The target is a DUF4258 domain-containing protein.

Target sequence: MNHTPIPPNLLNDAYNRIGGLPFKHRGIMINRELIKATMEILNAESNKSLPQNHRNVVWENTPDGLDKRIKESLNTDQRRANIISDVLEEAGIVEIIQVINPKTGRTVKGTKLLQEWTW

Starting nanobody, numbered sequentially along the chain: QVQLVESGGGLVQAGGSLRLSCTASGYIDSINIMAWYRQAPGKERELVAAISKRGRAYYADSVKGRFTISRDNTKNTVSLQMDSLKPEDTAVYYCNALIRRRGGLLAEFFWGQGTQVTVSS

This is the structural model for those sequences.
Amino acid sequence: MNHTPIPPNLLNDAYNRIGGLPFKHRGIMINRELIKATMEILNAESNKSLPQNHRNVVWENTPDGLDKRIKESLNTDQRRANIISDVLEEAGIVEIIQVINPKTGRTVKGTKLLQEWTW
Amino acid sequence: QVQLVESGGGLVQAGGSLRLSCTASGYIDSINIMAWYRQAPGKERELVAAISKRGRAYYADSVKGRFTISRDNTKNTVSLQMDSLKPEDTAVYYCNALIRRRGGLLAEFFWGQGTQVTVSS
Repeated sequence: MNHTPIPPNLLNDAYNRIGGLPFKHRGIMINRELIKATMEILNAESNKSLPQNHRNVVWENTPDGLDKRIKESLNTDQRRANIISDVLEEAGIVEIIQVINPKTGRTVKGTKLLQEWTW
Repeated sequence: QVQLVESGGGLVQAGGSLRLSCTASGYIDSINIMAWYRQAPGKERELVAAISKRGRAYYADSVKGRFTISRDNTKNTVSLQMDSLKPEDTAVYYCNALIRRRGGLLAEFFWGQGTQVTVSS
């Protein structure tokens, strides 16, 4: 799969729509790095969405999903998927949706990049 | 069925003020972010201001301190108070909102038809 970097103008629009970067929200630092990584991870999916899967307690047991992908991309074990998703949802960059968790088969929260922010 | 209707545009002298208003109507389940964009002749459309459903506002640098965005969630209305207007503010202003229709699975961006603002010297 060829990963295409987010166009600079689109990324700047997202930063501007959120505003006030960086800031703390619910104990997590919301910064440009986190926003960029989250958008790129979602855009790489064919349906532009992933389950959040933020509630696992240990790294090696974390199911695939947005939280695991963010942790791997930013080399961190901090839980961020639900918090960054709420921030992006408020800015109109993503929508919070219901998805089937591919590992458990249950309906869980997911995050979908809105069409206007895809590339 | 869902539509955004702008009002309040017009001609004004430099240094003057205008207030734009935009109301969303139709079968609406929820409205997320609302925004104003503008497009001057020969230029690309640009984001002027946006306001989240919780009231968090963003402004383009060119309008900070002069423009104020606000919204009334009970009336599904977003407003842009434009003060200290300059000839450079002349443009068609468009209302924009992320709306989930009643019965809809996903939210979609809707646009108004636009309202002309002309600032003369």

Nothing here was measured in an experiment: the structures and the effects on binding are all computed predictions.

Trial 1 makes Y58S and F109Y, and the pair comes out ahead in the prediction. In the binder's CDR2, Tyr58 lies against target Asn16, whereas the much smaller serine only grazes target Arg17. In CDR3, Phe109 rests on target Glu116, and its tyrosine replacement meets target Leu10 instead. The whole nanobody shifts on the target, so these local contacts don't reveal which edit helps. Both carry forward in the running best.

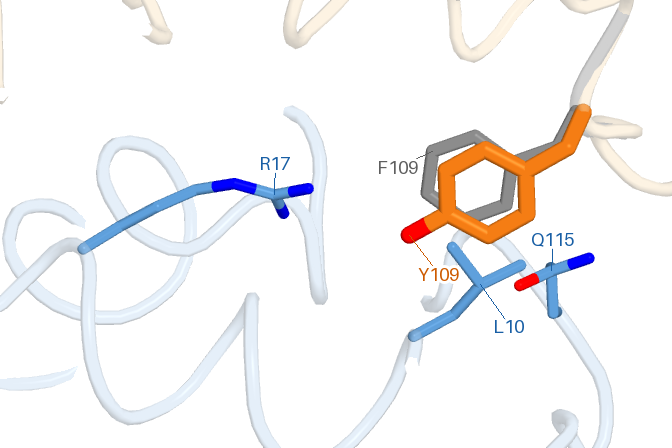
F109Y near target Leu10, Arg17 and Gln115, with the old binder laid onto the new pose, the old side chain gray, the new one orange and target residues blue. Here and below, any dashes link polar atoms that lie close in one sampled model; some don't hold up in repeat predictions, and the text doesn't count them.

Trial 2, with R56D and R100G, is predicted to destabilize the complex severely. In the running best, Arg56 of CDR2 only brushes target Arg17, Ile18 and Glu90, while Arg100 of CDR3 forms a salt bridge with target Glu95 and leans on Lys112. The variant has no reliable pose. Removing two positive charges and adding a negative one plausibly suits these target glutamates poorly.

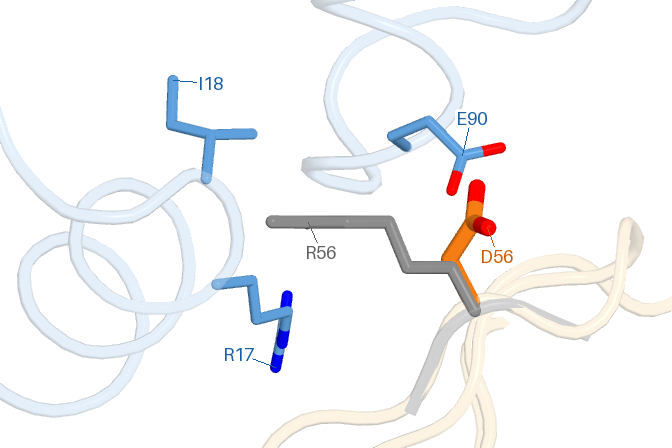
R56D overlaid on the earlier pose, beside target Arg17, Ile18 and Glu90.

Trial 3 combines S30T, N32L and A50S and comes out far behind in the prediction. In CDR1, Ser30 donates or accepts a hydrogen bond at target Glu95, and Asn32 sits against target Leu114; Ala50 of CDR2 has no consistent partner. Threonine keeps a hydroxyl and leucine might seem a good neighbor for another leucine, yet the variant cannot be placed with confidence. The old contacts don't explain this.

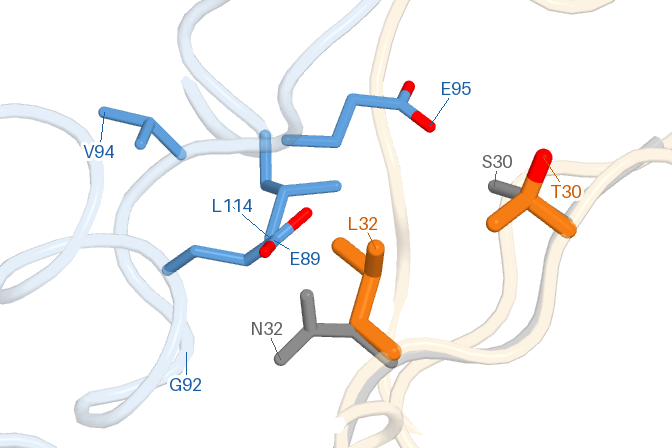
N32L and S30T overlaid on the earlier pose, with target Glu89, Gly92, Val94, Glu95 and Leu114.

In trial 4, N32H and I33M are predicted to be strongly destabilizing. Next to the binder's Asn32, Ile33 nestles against target Arg17, Ala91 and Gly92. No dependable pose remains after the change. A ring and a longer, more flexible chain may be hard to fit together where CDR1 lies against the target.

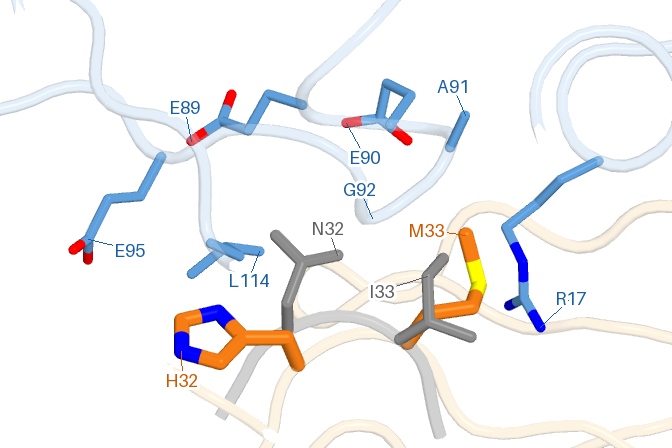
I33M and N32H near target Arg17, Ala91, Gly92 and Leu114.

Trial 5 pairs S30T with Y109E and falls well behind in the prediction, with the binding position left uncertain. The edits touch the binder's Ser30 hydrogen bond to target Glu95 and its Tyr109 contact with target Leu10. A carboxylate is a poor substitute for a ring beside a leucine, but S30T also appears in trial 3 and could share the blame.

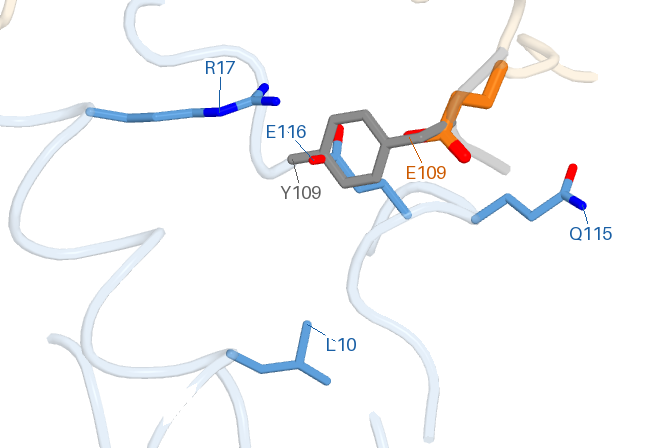
Y109E with target Leu10, Arg17, Gln115 and Glu116.

S30F and S52E, in trial 6, bring a large predicted destabilization. Both binder serines hydrogen-bond to target glutamates, Ser30 to Glu95 and Ser52, in CDR2, to Glu90. The variant settles into no trustworthy pose. Phenylalanine has no hydroxyl to offer, and glutamate at 52 would presumably set one negative charge against another.

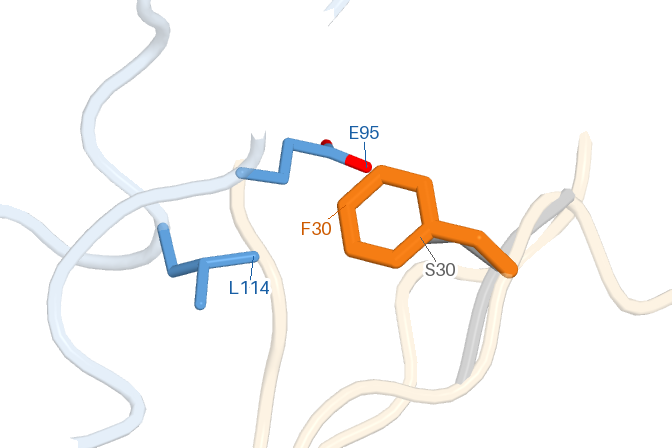
S30F overlaid on the earlier pose, next to target Glu95 and Leu114.

Trial 7 introduces S52G, R54A and Y109D, which together come out far behind in the prediction. They remove the binder's Ser52 hydroxyl from target Glu90, its Arg54 salt bridges from target Asp86 and Glu89, and its Tyr109 ring from target Leu10. With three contacts stripped at once and no clear pose, the cost of each is unknown.

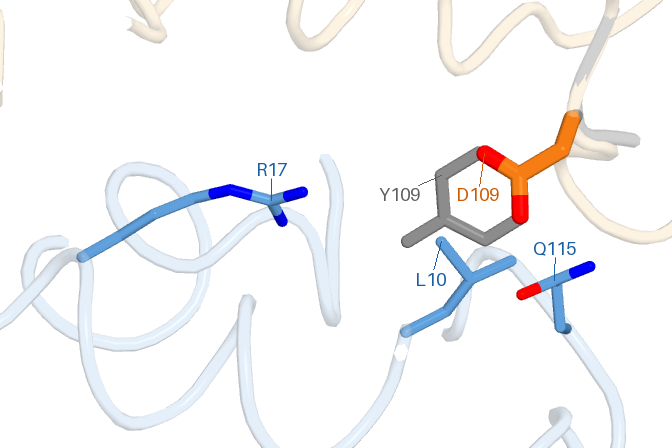
Y109D overlaid on the earlier pose, among target Leu10, Arg17 and Gln115.

Trial 8 makes D29S, L106I and A107H, and is predicted to stabilize the complex substantially. Binder position 29 has no steady target contact before or after. In CDR3, Leu106 lies on target Gln115 and Glu116, and Ala107 makes a backbone-to-backbone hydrogen bond with target Leu114. After the edits the pose shifts and both positions meet Glu95, on a target strand: Ile106 rests against it, and His107 hydrogen-bonds to it through both backbone and side chain. The binder's Arg100 loses its salt bridge to Glu95, while its Lys53 gains one to target Glu89.

In this pose the binder's Asn32 also hydrogen-bonds to target Glu89, its Ser58 reaches the target backbone at Asn16 and Arg17, and its Tyr109 lies among target Arg17, Glu116 and Trp117. The gain may therefore reflect a better fit across the whole interface. All three edits join the running best.

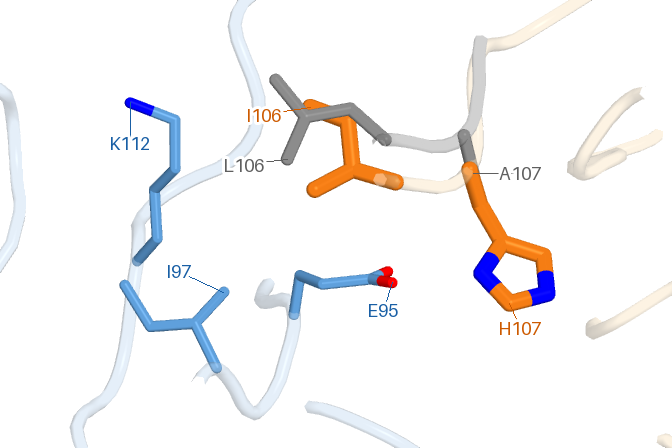
L106I and A107H with target Glu95, Ile97 and Lys112, the old binder laid onto the new pose.

With I33L and S52R, trial 9 drops far behind in the prediction. The binder's Leu33 keeps the isoleucine's contact with target Ala91 and adds Arg17. Arg52 still touches target Glu90, but its hydrogen bonds go to the backbone of target Arg17 and Ile18 instead. Meanwhile the binder's Asn32 and Lys53 lose their bonds to target Glu89. An arginine near a glutamate looks attractive, but its length may push the neighboring loops out of place.

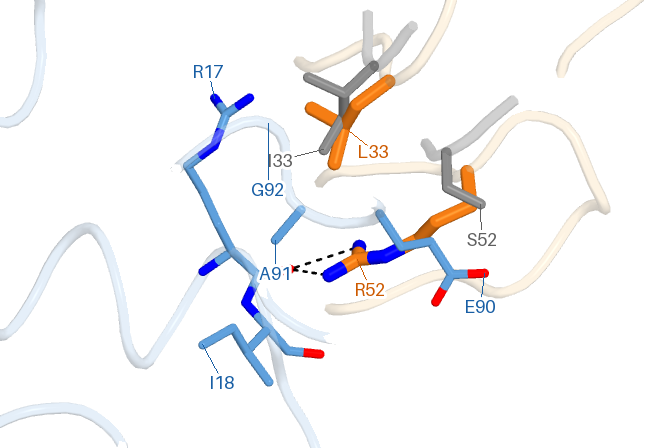
S52R and I33L near target Arg17, Ile18, Glu90 and Ala91.

Trial 10 tests A35Q, S58V and Y109N, and the predicted complex is much less stable. The binder's Gln35 gains a hydrogen bond to target Arg17, which the alanine hardly reaches. Val58 touches Arg17 too, but cannot make the serine's bonds to the target backbone. Tyr109 covers target Arg17, Glu116 and Trp117 and hydrogen-bonds to Arg17 and the Gly92 backbone; asparagine manages only a bond to Glu116. Binder Ile33 gains contact with Arg17 as framework Leu47 loses it. The new contacts apparently cannot repay the loss of a hydroxyl and a ring.

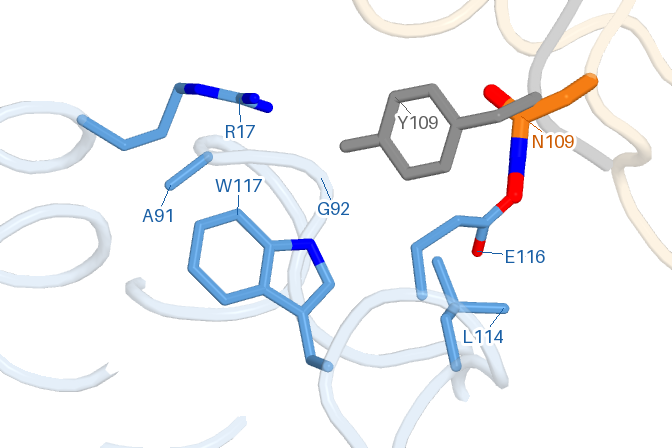
Y109N among target Arg17, Gly92, Glu116 and Trp117.

In trial 11, R56L and S58L come out far behind in the prediction. The binder's Arg56 hydrogen-bonds to the backbone of target Ile18 and Gly19, so together with Ser58 it holds four consecutive residues where a target helix runs into a loop. Leucine side chains cannot satisfy exposed backbone groups, which probably explains why no convincing pose is found.

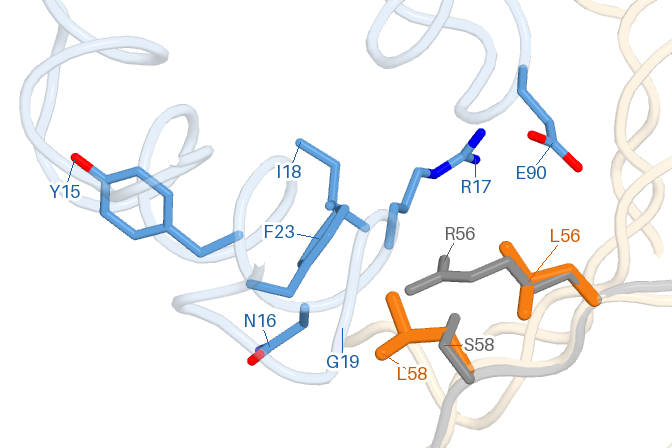
R56L and S58L overlaid on the earlier pose, along target Asn16, Arg17, Ile18 and Gly19.

Trial 12 brings together N32Y, S52T and I106A, and is predicted to destabilize the complex greatly. The binder's Thr52 preserves the serine's contacts with target Glu90. Tyr32, however, finds no steady partner, where asparagine bonds to both the side chain and backbone of target Glu89, and Ala106 scarcely reaches target Glu95. The binder also loses its Lys53 salt bridge and its Arg56 bond to target Gly19. As in trial 9, the setback coincides with letting go of Glu89.

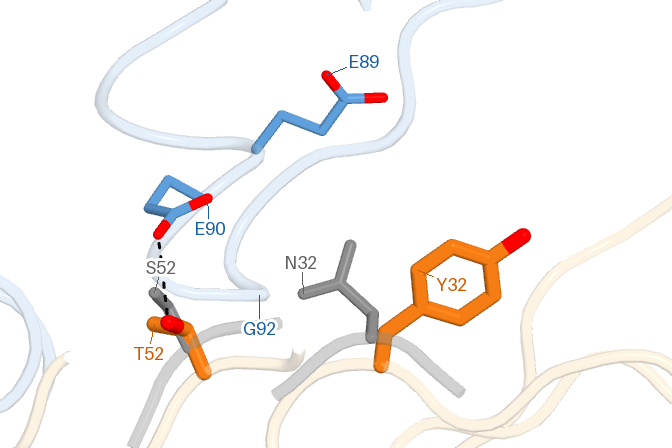
S52T and N32Y beside target Glu89, Glu90 and Gly92.

S58D and Y109N leave trial 13 a long way behind in the prediction, without a credible pose. These edits disturb the binder on two sides of target Arg17. Aspartate at 58 might seem to suit an arginine, but the serine binds target backbone, and a carboxylate cannot donate a hydrogen bond to a carbonyl. Asparagine again removes the broad ring at 109.

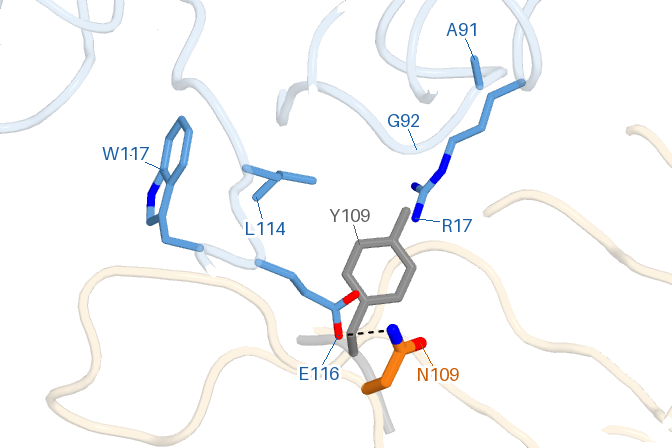
Y109N with target Arg17, Gly92, Leu114, Glu116 and Trp117.

Trial 14 changes CDR2 with S52D, R54G and S58D, and a large destabilization is predicted. The binder's Arg54 now makes only glancing contact with target Glu90, but both serines are hydrogen-bonded to the target. The pose becomes uncertain, plausibly because a more negative loop faces Glu90 without either hydroxyl.

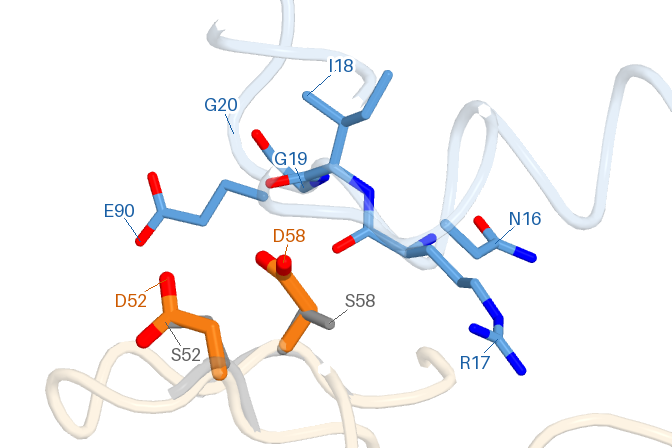
S58D and S52D overlaid on the earlier pose, near target Asn16, Arg17, Gly19 and Glu90.

Trial 15 restores three starting residues with I106L, H107A and Y109F, and comes out behind in the prediction. The binder's Leu106 just skims target Glu95, and Ala107 keeps the backbone hydrogen bond to it but loses the histidine's side-chain contacts. Phe109 still lies on target Glu116 and Trp117, without the tyrosine's bonds to Arg17 and Gly92. The return of the binder's Arg100 salt bridge to Glu95 does not make up the difference. The loss is milder than with other replacements at 109, perhaps because the six-membered ring survives.

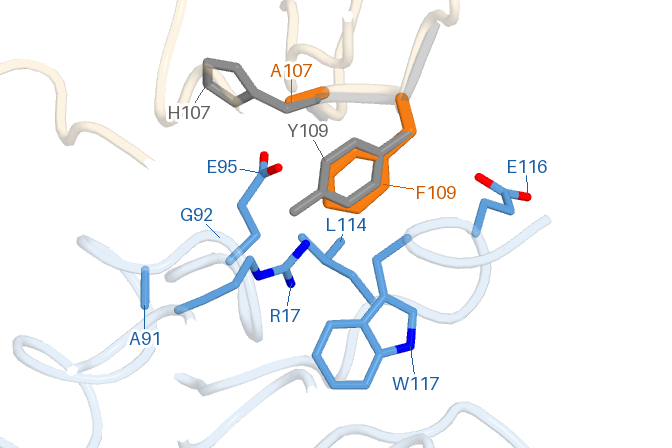
Y109F and H107A with target Arg17, Gly92, Glu95, Glu116 and Trp117.

For trial 16, N32D and Y109R, the prediction is a sharp destabilization, and no pose is well defined. Aspartate would put a negative charge where the binder's Asn32 bonds to target Glu89. Arginine at 109 could pair with target Glu116, but would also approach target Arg17, so repulsion is possible at both sites.

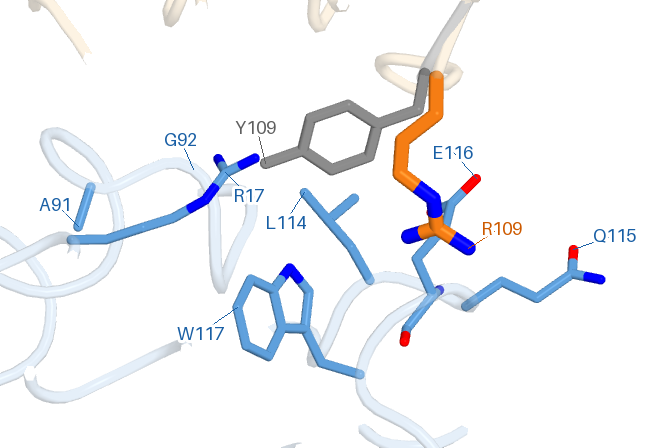
Y109R overlaid on the earlier pose, among target Arg17, Gly92, Glu116 and Trp117.

Trial 17, S52F with S58A, also ends up far behind in the prediction. The binder loses the hydroxyls that engage target Glu90 and the backbone of target Asn16 and Arg17, and it can no longer be positioned reliably. The missing hydrogen bonds may be responsible, as may the bulk of the phenylalanine.

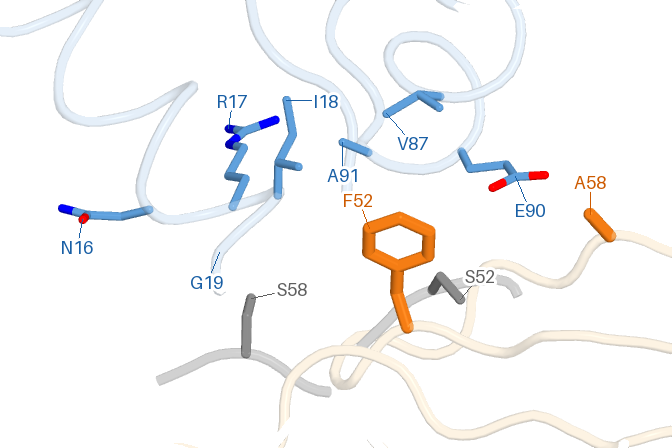
S52F and S58A near target Asn16, Arg17, Glu90 and Ala91.

Trial 18 makes I33Q, L98V and I106R, and comes out about level in the prediction. The binder's Gln33 stays on target Ala91 and adds hydrogen bonds to the side chain and backbone of target Arg17, while Tyr109 trades its Arg17 bond for one to target Trp117. In CDR3, the shorter Val98 keeps the leucine's contact with target Gly92 but loses Leu114. Arg106 leaves target Glu95 for the like-charged Lys112. Gains and losses seem to cancel, and the running best is unchanged.

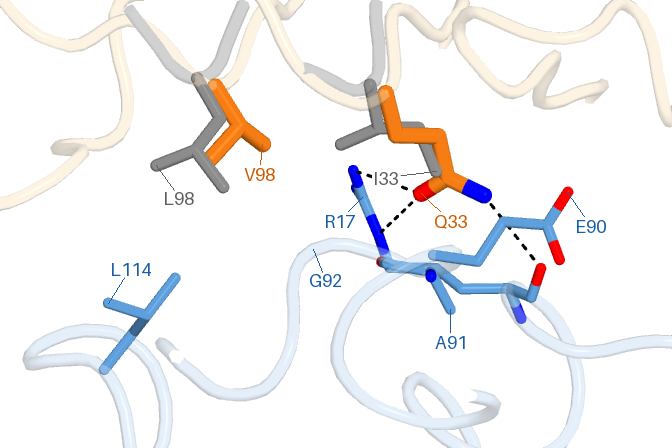
I33Q and L98V with target Arg17, Ala91, Gly92 and Leu114.

In trial 19, S58N, L98K and Y109H are predicted to destabilize the complex heavily, leaving the pose unresolved. Lysine puts a charge where the binder's Leu98 rests on target Gly92 and Leu114. Asparagine and histidine can both hydrogen-bond, but may not match the reach of the binder's Ser58 and Tyr109.

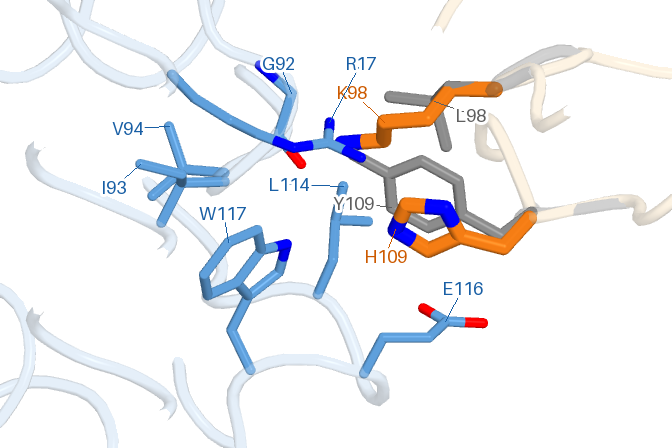
Y109H and L98K overlaid on the earlier pose, near target Arg17, Gly92, Leu114 and Trp117.

The best design overall is that of trial 8, carrying D29S, Y58S, L106I, A107H and F109Y. It comes out far ahead of the start in the prediction, with a confidently modelled interface.

Final sequence: QVQLVESGGGLVQAGGSLRLSCTASGYISSINIMAWYRQAPGKERELVAAISKRGRASYADSVKGRFTISRDNTKNTVSLQMDSLKPEDTAVYYCNALIRRRGGLIHEYFWGQGTQVTVSS

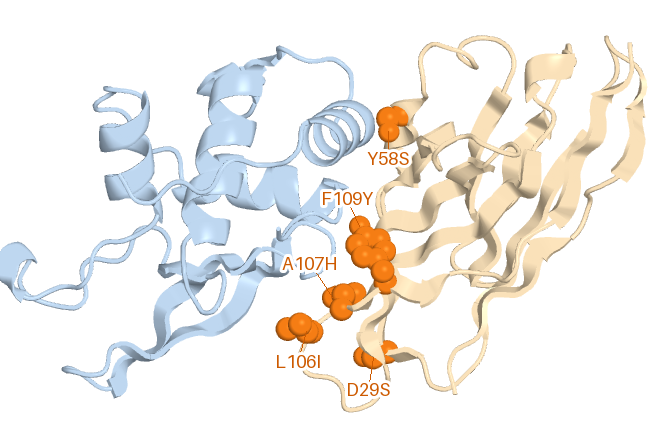
The whole final complex, with the target pale blue, the binder pale orange and the side chains that differ from the start as orange spheres.

Because every trial changes several residues, the preferences at single positions are inferences. Around target Arg17, the predictions favor a binder with tyrosine at 109, whose ring also covers target Glu116 and Trp117, and with serine at 58 and arginine at 56 to bind the target backbone from Asn16 to Gly19. The binder's Tyr37, Leu47 and Asn96 also contact Arg17, though none is varied here.

The target's glutamates appear to want well-placed hydrogen-bond donors and positive charge from the binder: Asn32 and Lys53 for Glu89, a small hydroxyl at 52 for Glu90, and His107, with Ile106 alongside, for Glu95. Ile33 and Leu98 of the binder cover target Ala91, Gly92 and Leu114, and there is some latitude here, since Gln33, Val98 and Arg106 are tolerated together.

The predictions disfavor designs with acidic residues at binder positions 32, 52, 56 or 58, bulky side chains at 32 or 52, no hydroxyl at 58, or a charged or smaller polar residue at 109. They also argue against adding a new contact at the expense of the hold on target Glu89.